Editing a nanobody against an AbrB/MazE/SpoVT family protein

The target is an AbrB/MazE/SpoVT family DNA-binding domain-containing protein from a Chloroflexota bacterium.

Target sequence: MEQPDPDFEPHVMSALEPGERIRLRARATDAVLAVTDRRLVVAAPDRVALAMPIEAIRRIQFDIERNRPATLVIVPERASFEAQVLSIPPEHYQAAAEAMVAIGHELAPIDPAEDRSSNR

Starting nanobody, numbered sequentially along the chain: EVQLVESGGGLVEAGGSLRLSCVASGLTDSTHVMAWFRQVPGQEREFVSHIVWRADYTYYADSVKGRFTISRDNAKNAMYLQMNELKPDDTAVYYCAALGNLVTLSREPESYDFWGQGTQVTVSS

In silico complex, binder last:
């Protein structure tokens, strides 16, 4: 589990509900992804970009390119929420992978036909 | 400085196809999202589609889903919009746009920092 970052930590903590605990953090270039016992929180330096129940996440994509930070895309179940794009440096891949596993264990089943159509 | 230049617009009969191109210059490694918007005179710009530049993620407005396909060629710094089964309601000026802030994949035009000058698409009935 990665350590708190003072640039993002106030926004992560401000998004939490009483008694909600952070389980995992994954550091991105310009954001932190936090997985709590209830929700997924994405905090940028100036705001909370996303705070929603983990079961409201349709999927997470992780795309790796050589010699560049990886791209992590978080796709909400409802179209009314906006997807998030995070740049993950190689030194943070392990934390991102752990977060994706934790989120994946709690995701609702996805309708592949509709999801692939929306993603195209 | 990011510069975007659209091309490929024109006149086409209903049911026809066009392919729009957007060539970008000045993109940085932090530019992750490019989009197509369209505008009919007297109306606000309407979201059409966006693509994450370095990932396999695209999203389409309901009005074009299944008919339009967004794609990219990273080697050429180009984005494309393949428009099939065109309808008169698709008539508009089409704009290429890019986000400088890359955490949230916005569908609102005011969130996009860089814009092309537009290319006219006219679909006759």
């Amino acid at each position: 589990m990665e350590q708190p970052d003072p640039d993002f930590e106030p926004h992560v903590m401000s998004a939490l509900e009483p008694g909600e605990r952070i389980r995992l953090r994954a550091r991105a270039t310009d954001a932190v992804l936090a997985v709590t016992d209830r929700r997924l929180v994405v905090a940028a330096p100036d705001r909370v970009a996303l705070a929603m129940p983990i079961e409201a996440i349709r999927r997470i994509q992780f795309d790796i390119e050589r010699n560049r930070p990886a791209t992590l895309v978080i796709v909400p179940e409802r179209a009314s929420f906006e997807a998030q794009v995070l740049s993950i440096p190689p030194e943070h891949y392990q934390a991102a992978a752990e977060a994706m596993v934790a989120i994946g264990h709690e995701l609702a089943p996805i309708d592949p036909a509709e999801d692939r159509s929306s993603n195209r | 400085e990011v510069q975007l230049v659209e091309s490929g617009g024109g006149l086409v009969e209903a049911g026809g196809s066009l392919r729009l191109s957007c060539v970008a210059s000045g993109l940085t490694d932090s530019t992750h999202v490019m989009a197509w918007f369209r505008q009919v005179p007297g109306q606000e710009r309407e979201f059409v589609s966006h693509i994450v530049w370095r990932a396999d993620y695209t999203y389409y407005a309901d009005s074009v889903k299944g008919r339009f396909t967004i794609s990219r060629d990273n080697a050429k710094n180009a984005m494309y919009l393949q428009m099939n089964e065109l309808k008169p309601d698709d008539t508009a000026v089409y704009y290429c746009a890019a986000l400088g802030n890359l955490v949230t994949l916005s569908r609102e035009p005011e969130s996009y920092d860089f814009w092309g000058q537009g290319t006219q698409v006219t679909v006759s009935s």

All structures here are computed, and every verdict on binding comes from scoring their interfaces, with nothing measured.

Round 1. What does A55G+N101S+R107P do? The binder's Ala55 rests on target Thr71, Asn101 has no lasting contact, and Arg107 hydrogen-bonds to target Ala79 and Glu82. Result: Predicted binding is reduced, with no reliable pose. Proline lacks both arginine's side-chain donors and a backbone NH, which may contribute.

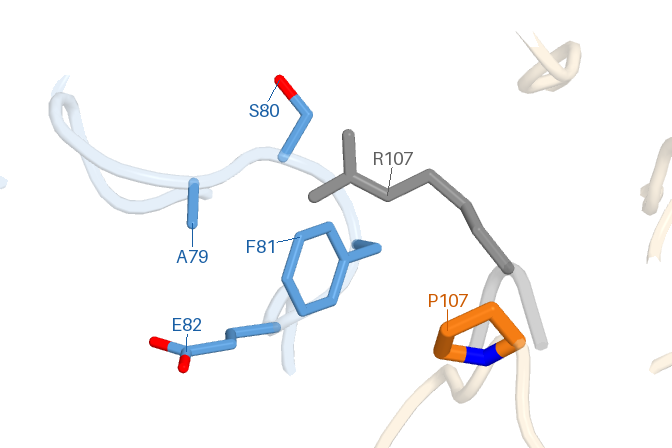
R107P near target Ala79 and Glu82, with the old side chain gray, the new one orange and target residues blue. Here and below, any dashes link polar atoms that lie close in one sampled model; the text follows the consensus of the predictions, so the two can differ.

Round 2. How does D56L+Y57F+T104A fare? The backbone of binder Asp56 bonds to target Gln61, Tyr57 lies against target Val73, Val75 and Ala83, and Thr104 hydrogen-bonds to target Arg47 and Gln84. Result: The variant underperforms in silico and cannot be placed with confidence. Alanine cannot make threonine's side-chain bonds, one plausible cost among three edits.

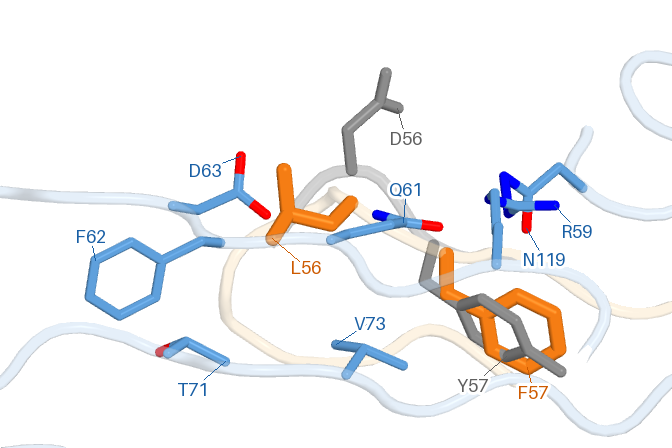
D56L and Y57F overlaid on the parent pose, near target Arg59, Gln61 and Val73.

Round 3. What follows from A55G+S106T? Binder Ala55 sits against target Thr71, while Ser106 grazes target Glu82. Result: The pair is predicted to bind far more weakly, and its position is uncertain. Glycine removes a methyl group and loosens the backbone, which may unsettle CDR2 in this setting.

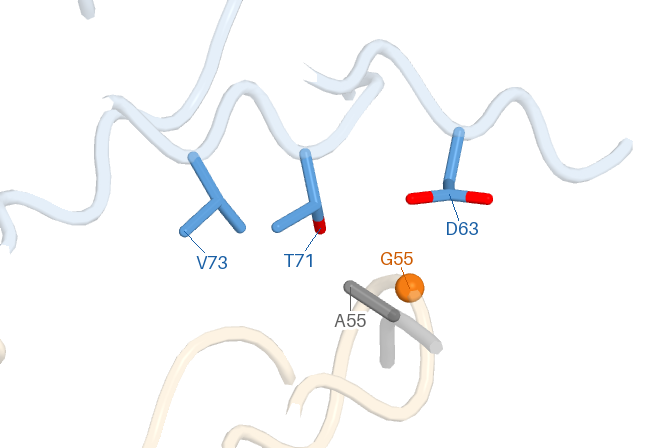
A55G overlaid on the parent pose, near target Asp63, Thr71 and Val73.

Round 4. What about H32E+Y57N+L105F? Binder His32 brushes target Ser87, and Tyr57 covers target Val73, Val75 and Ala83. Binder Leu105 pairs its backbone with target Ala83 and leans on target Val85. Result: It is inferior by the score, without a dependable pose. Small, polar asparagine probably covers the hydrophobic patch poorly, and phenylalanine may crowd it.

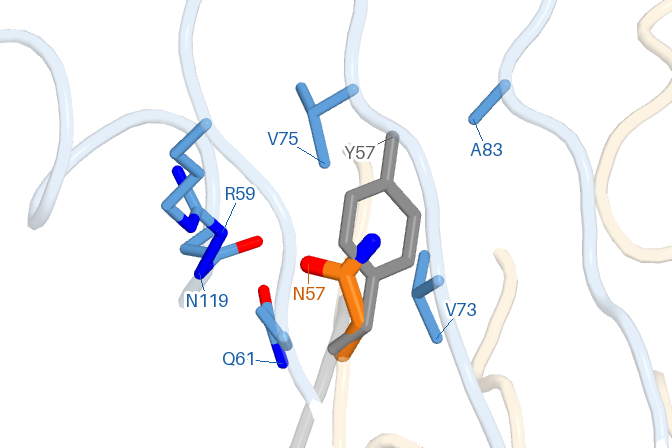
Y57N overlaid on the parent pose, near target Val73, Val75 and Ala83.

Round 5. Does Y57F+L105K+R107M change the picture? Binder Tyr57 and Leu105 share the nonpolar surface around target Ala83, and Arg107 bonds to the backbone of target Ala79. Result: Predicted binding is greatly reduced, and no convincing complex emerges. Lysine would bring charge onto that surface, while methionine gives up arginine's hydrogen-bond donors.

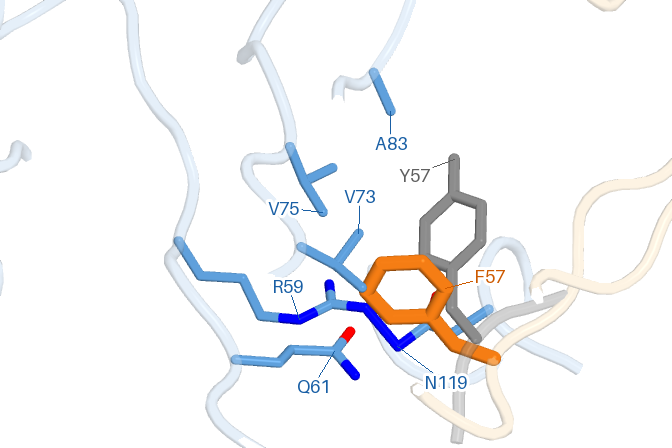
Y57F overlaid on the parent pose, near target Val73, Val75 and Ala83.

Round 6. Where does D29W+L105I+R107K lead? Binder Asp29 forms a salt bridge with target Arg68, Leu105 contacts target Ala83 and Val85, and Arg107 reaches target Ala79. Result: These edits are expected to reduce affinity, and the pose is unresolved. Losing the salt bridge or arginine's reach could matter, but the effects cannot be separated.

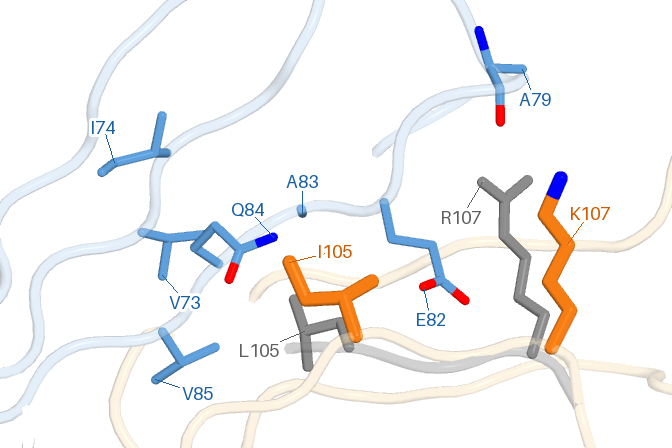
L105I and R107K overlaid on the parent pose, near target Ala79, Ala83 and Val85.

Round 7. What happens with H32S+N101W+L105V? Binder His32 skims target Ser87, Asn101 has no regular partner, and Leu105 nestles against target Ala83 and Val85. Result: The variant underperforms badly in silico, with no trustworthy placement. Valine may be too short for the patch, or tryptophan may disturb CDR3.

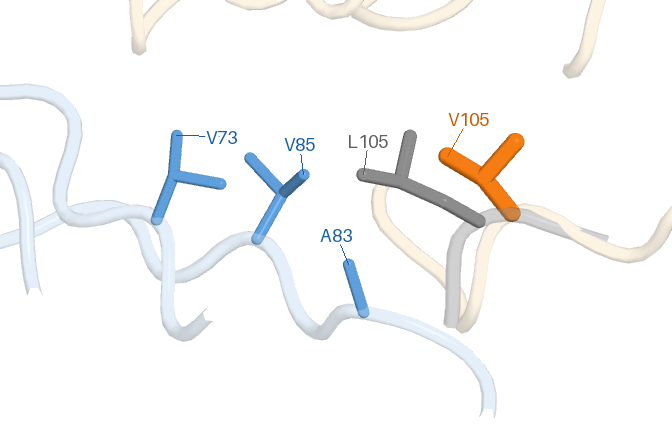
L105V overlaid on the parent pose, near target Val73, Ala83 and Val85.

Round 8. How does S106T+S111R compare? Binder Ser106 only just meets target Glu82, and Ser111 makes no stable contact. Result: Predicted binding is essentially unchanged, so the starting design remains the parent sequence. Binder Thr106 keeps the light contact, and Arg111 approaches the likewise positive target Arg47. This tolerance suggests that A55G was the larger problem in round 3.

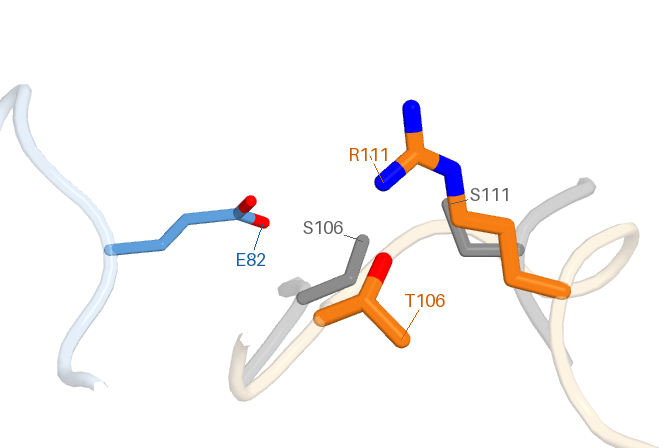
S106T and S111R, shown with target Glu82.

Round 9. What comes of A55G+L105I? Binder Ala55 touches target Thr71, and Leu105 lies on target Ala83 and Val85. Result: The design is far inferior by the score and has no assured pose. Both edits alter backbone preferences, which this parent may accommodate poorly, though no contacts are available to test that.

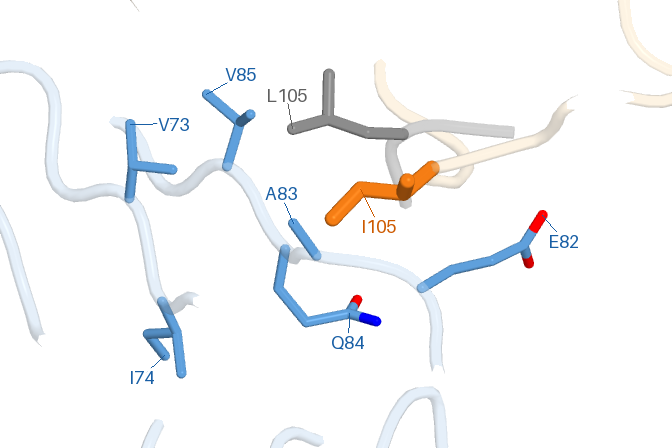
L105I overlaid on the parent pose, near target Ala83, Gln84 and Val85.

Round 10. What does A55G+T104S+S111R bring? Binder Ala55 contacts target Thr71, Thr104 bonds to target Arg47 and Gln84, and Ser111 has no steady partner. Result: Predicted binding is improved, and this becomes the parent sequence. Binder Ser104 keeps both bonds, Gly55 grazes target Asp63, and Arg111 sits near target Arg47. Binder Arg54 gains a backbone bond to target Thr71, and Leu105 now meets target Gln84. The loops may settle closer together with the target, so glycine's effect seems to depend on its company.

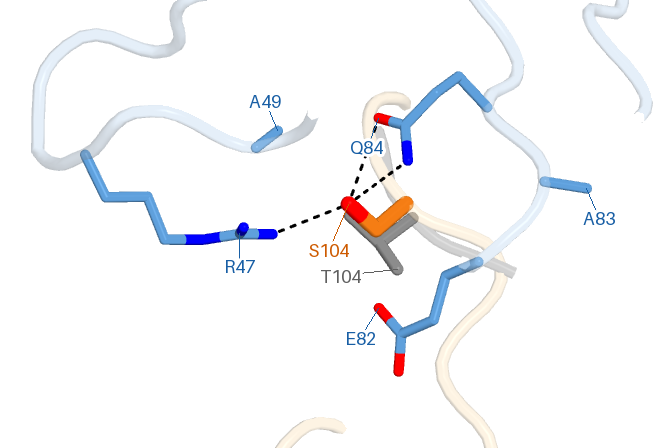
T104S near target Arg47, Glu82 and Gln84.

Round 11. What is the effect of H32R+L102S? In this parent, binder His32 has no lasting contact, and Leu102 brushes target Val85 and Leu86. Result: The pair outperforms the parent in silico and is carried forward. Binder Arg32 forms a salt bridge with target Asp30 and rests on target Val85, while Ser102 just reaches target Arg47. The new charge pair is the likeliest reason, although neither edit is tested alone.

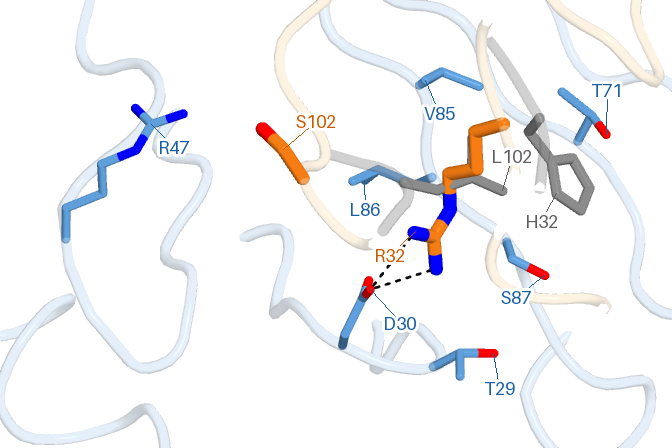
H32R and L102S near target Asp30, Arg47 and Val85.

Round 12. How does G55K+S102D+L105W turn out? Binder Gly55 lies lightly against target Asp63 and Thr71, Ser102 grazes target Arg47, and Leu105 covers target Ala83, Gln84 and Val85. Result: A large loss of affinity is expected, and the pose is unreliable. Lysine and aspartate appear to complement nearby target charges, but the bulk of lysine or tryptophan may prevent a close fit.

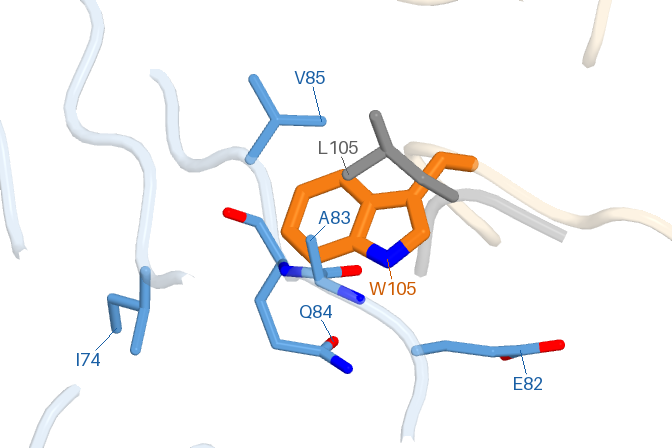
L105W overlaid on the parent pose, near target Ala83, Gln84 and Val85.

Round 13. And T31I+L105I? Binder Thr31 has no regular contact, while Leu105 spans target Ala83 to Val85. Result: This variant is predicted to bind more tightly and becomes the parent sequence. Binder Ile105 preserves leucine's contacts, and Ile31 has no steady partner. Binder Arg32 trades packing on target Val85 for a bond to its backbone, and Ser102 bonds to target Arg47. Binder Val52 and Arg54 lose contacts with target Val73 and Thr71, respectively. The gain may be indirect, and rounds 6 and 9 show that isoleucine is no guarantee.

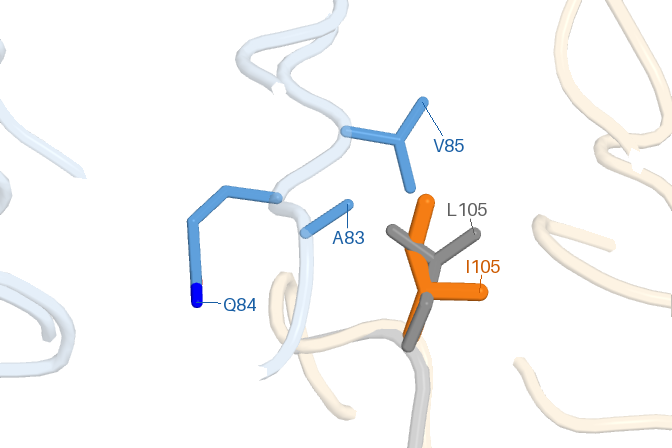
L105I near target Ala83, Gln84 and Val85.

Round 14. What does S102N+V103R do? Binder Ser102 hydrogen-bonds to target Arg47, and Val103 pairs its backbone with target Val85 while touching target Ala31 and Leu86. Result: Predicted binding is sharply reduced, with no credible pose. A long, charged arginine probably suits this nonpolar site poorly and may disrupt the backbone pairing.

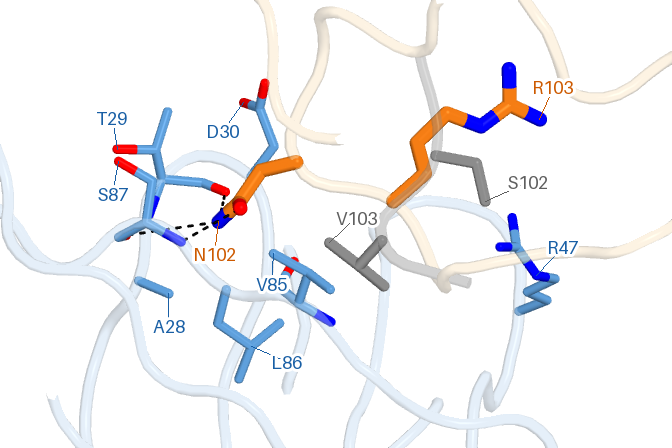
S102N and V103R near target Arg47, Val85 and Leu86.

Round 15. What of G100K+S106T+E108D? Binder Gly100 and Glu108 lack persistent contacts, and Ser106 now hydrogen-bonds to target Glu82. Result: The trio is superior by the score and is kept as the parent sequence. Binder Thr106 retains the bond, Ser104 gains packing on target Glu82, and Lys100 and Asp108 still have no steady partners. The contacts explain little, though a change in CDR3's shape is possible.

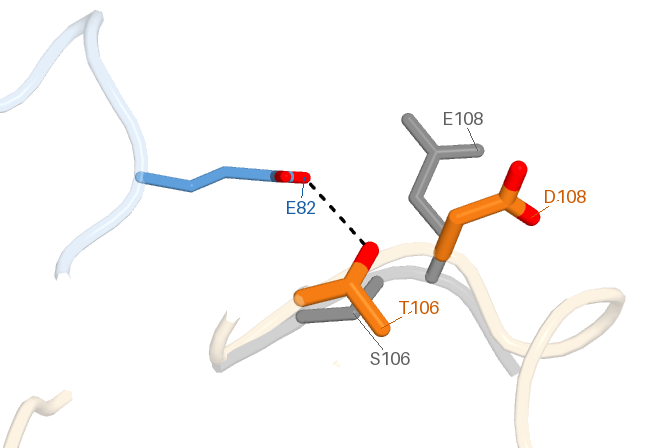
S106T and E108D, shown with target Glu82.

Round 16. How does D56V+S104M+R111K fare? Binder Asp56 makes a backbone bond to target Arg59, Ser104 bonds to target Arg47 and Gln84, and Arg111 has a salt bridge with target Glu82. Result: The edits are expected to reduce affinity. Binder Val56 keeps the backbone bond, but Lys111 loses the bridge while staying near target Arg47. Binder Met104 lies against target Arg47, Ala49 and Glu82 without serine's bonds, suggesting that packing cannot replace these polar links.

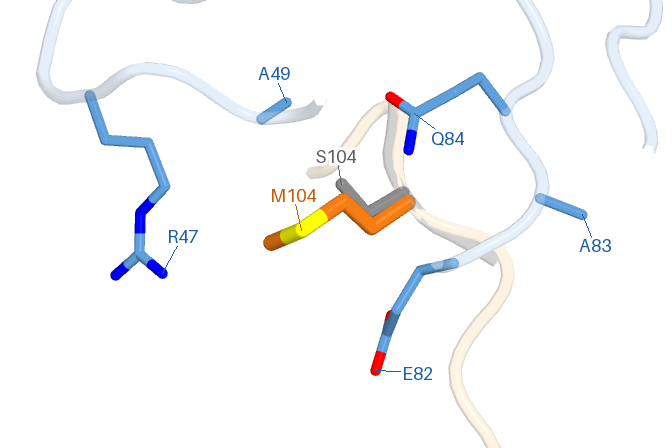
S104M near target Arg47, Ala49, Glu82 and Gln84.

Round 17. What follows from V103I+S104M+R107H? Binder Val103 meets target Val85 and Leu86, Ser104 bonds to target Arg47 and Gln84, and Arg107 to the backbone of target Ala79. Result: The variant underperforms heavily in silico. Binder Ile103 keeps its backbone pairing and adds contact with target Ala31 and Ala49, but Met104 loses both bonds and His107 has no stable partner. Binder Tyr57 and Tyr59 also leave target Ala83 and Ala79, respectively. The lost hydrogen bonds probably outweigh the added packing.

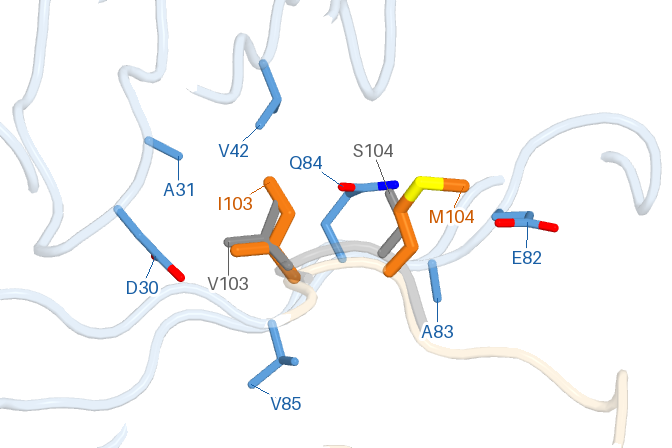
V103I and S104M near target Ala31, Gln84 and Val85.

Round 18. What happens with R32H+G55T+T58Y? Binder Arg32 bridges to target Asp30 and bonds to the backbones of target Thr29 and Val85. Binder Gly55 skims target Gln61, Asp63 and Thr71, and Thr58 bonds to target Ser117. Result: The design is predicted to bind much more weakly. Binder His32 only brushes target Val85 and Ser87, while Tyr58 rests on target Ser117 and makes a backbone bond to target Ser118. Binder Thr55 contacts target Val73 as Tyr57 loses it. Both that displacement and the loss of arginine's network are plausible causes.

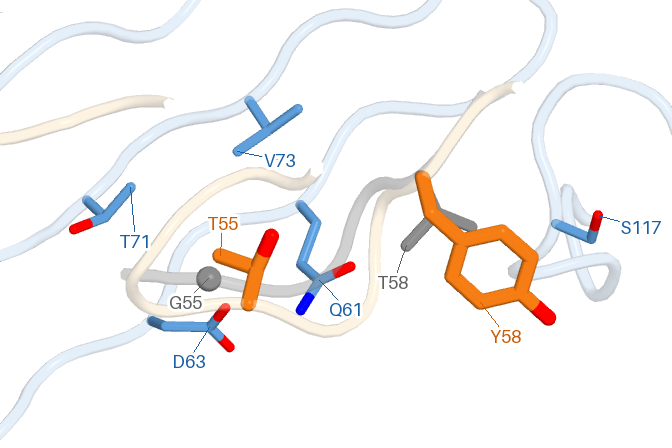
G55T and T58Y near target Thr71, Val73 and Ser117.

The best design is the one from round 15, which has a confidently modelled interface and far outperforms the start in silico. It carries T31I+H32R+A55G+G100K+L102S+T104S+L105I+S106T+E108D+S111R.

Final sequence: EVQLVESGGGLVEAGGSLRLSCVASGLTDSIRVMAWFRQVPGQEREFVSHIVWRGDYTYYADSVKGRFTISRDNAKNAMYLQMNELKPDDTAVYYCAALKNSVSITRDPERYDFWGQGTQVTVSS

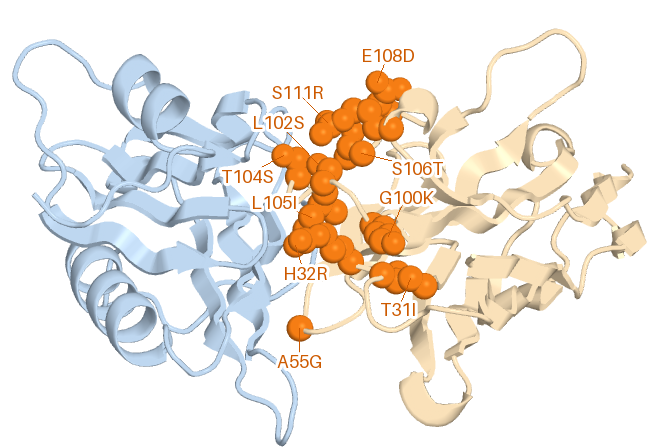
The whole final complex, with the target pale blue, the binder pale orange and side chains that differ from the start as orange spheres.

The predictions favor a CDR3 that pairs its backbone with target Ala83 and Val85 through compact hydrophobic residues, valine at binder position 103 and isoleucine or leucine at 105. Between them, a small hydroxyl side chain at 104 serves target Arg47 and Gln84. In CDR2, binder Tyr57 covers target Val73, Val75 and Ala83, with a small residue preferred at 55.

Around this core, the models favor binder Arg32 against target Asp30, Arg54 against target Glu65, Arg107 reaching the backbone of target Ala79, and Thr106 and Arg111 beside target Glu82. They disfavor variants with charge or large rings at 103 or 105, larger residues at 55, no hydroxyl at 104, or replacements for Tyr57 or Arg107. Every edit comes in a group, so these preferences are inferences, and A55G and L105I show how much they can depend on the rest of the sequence.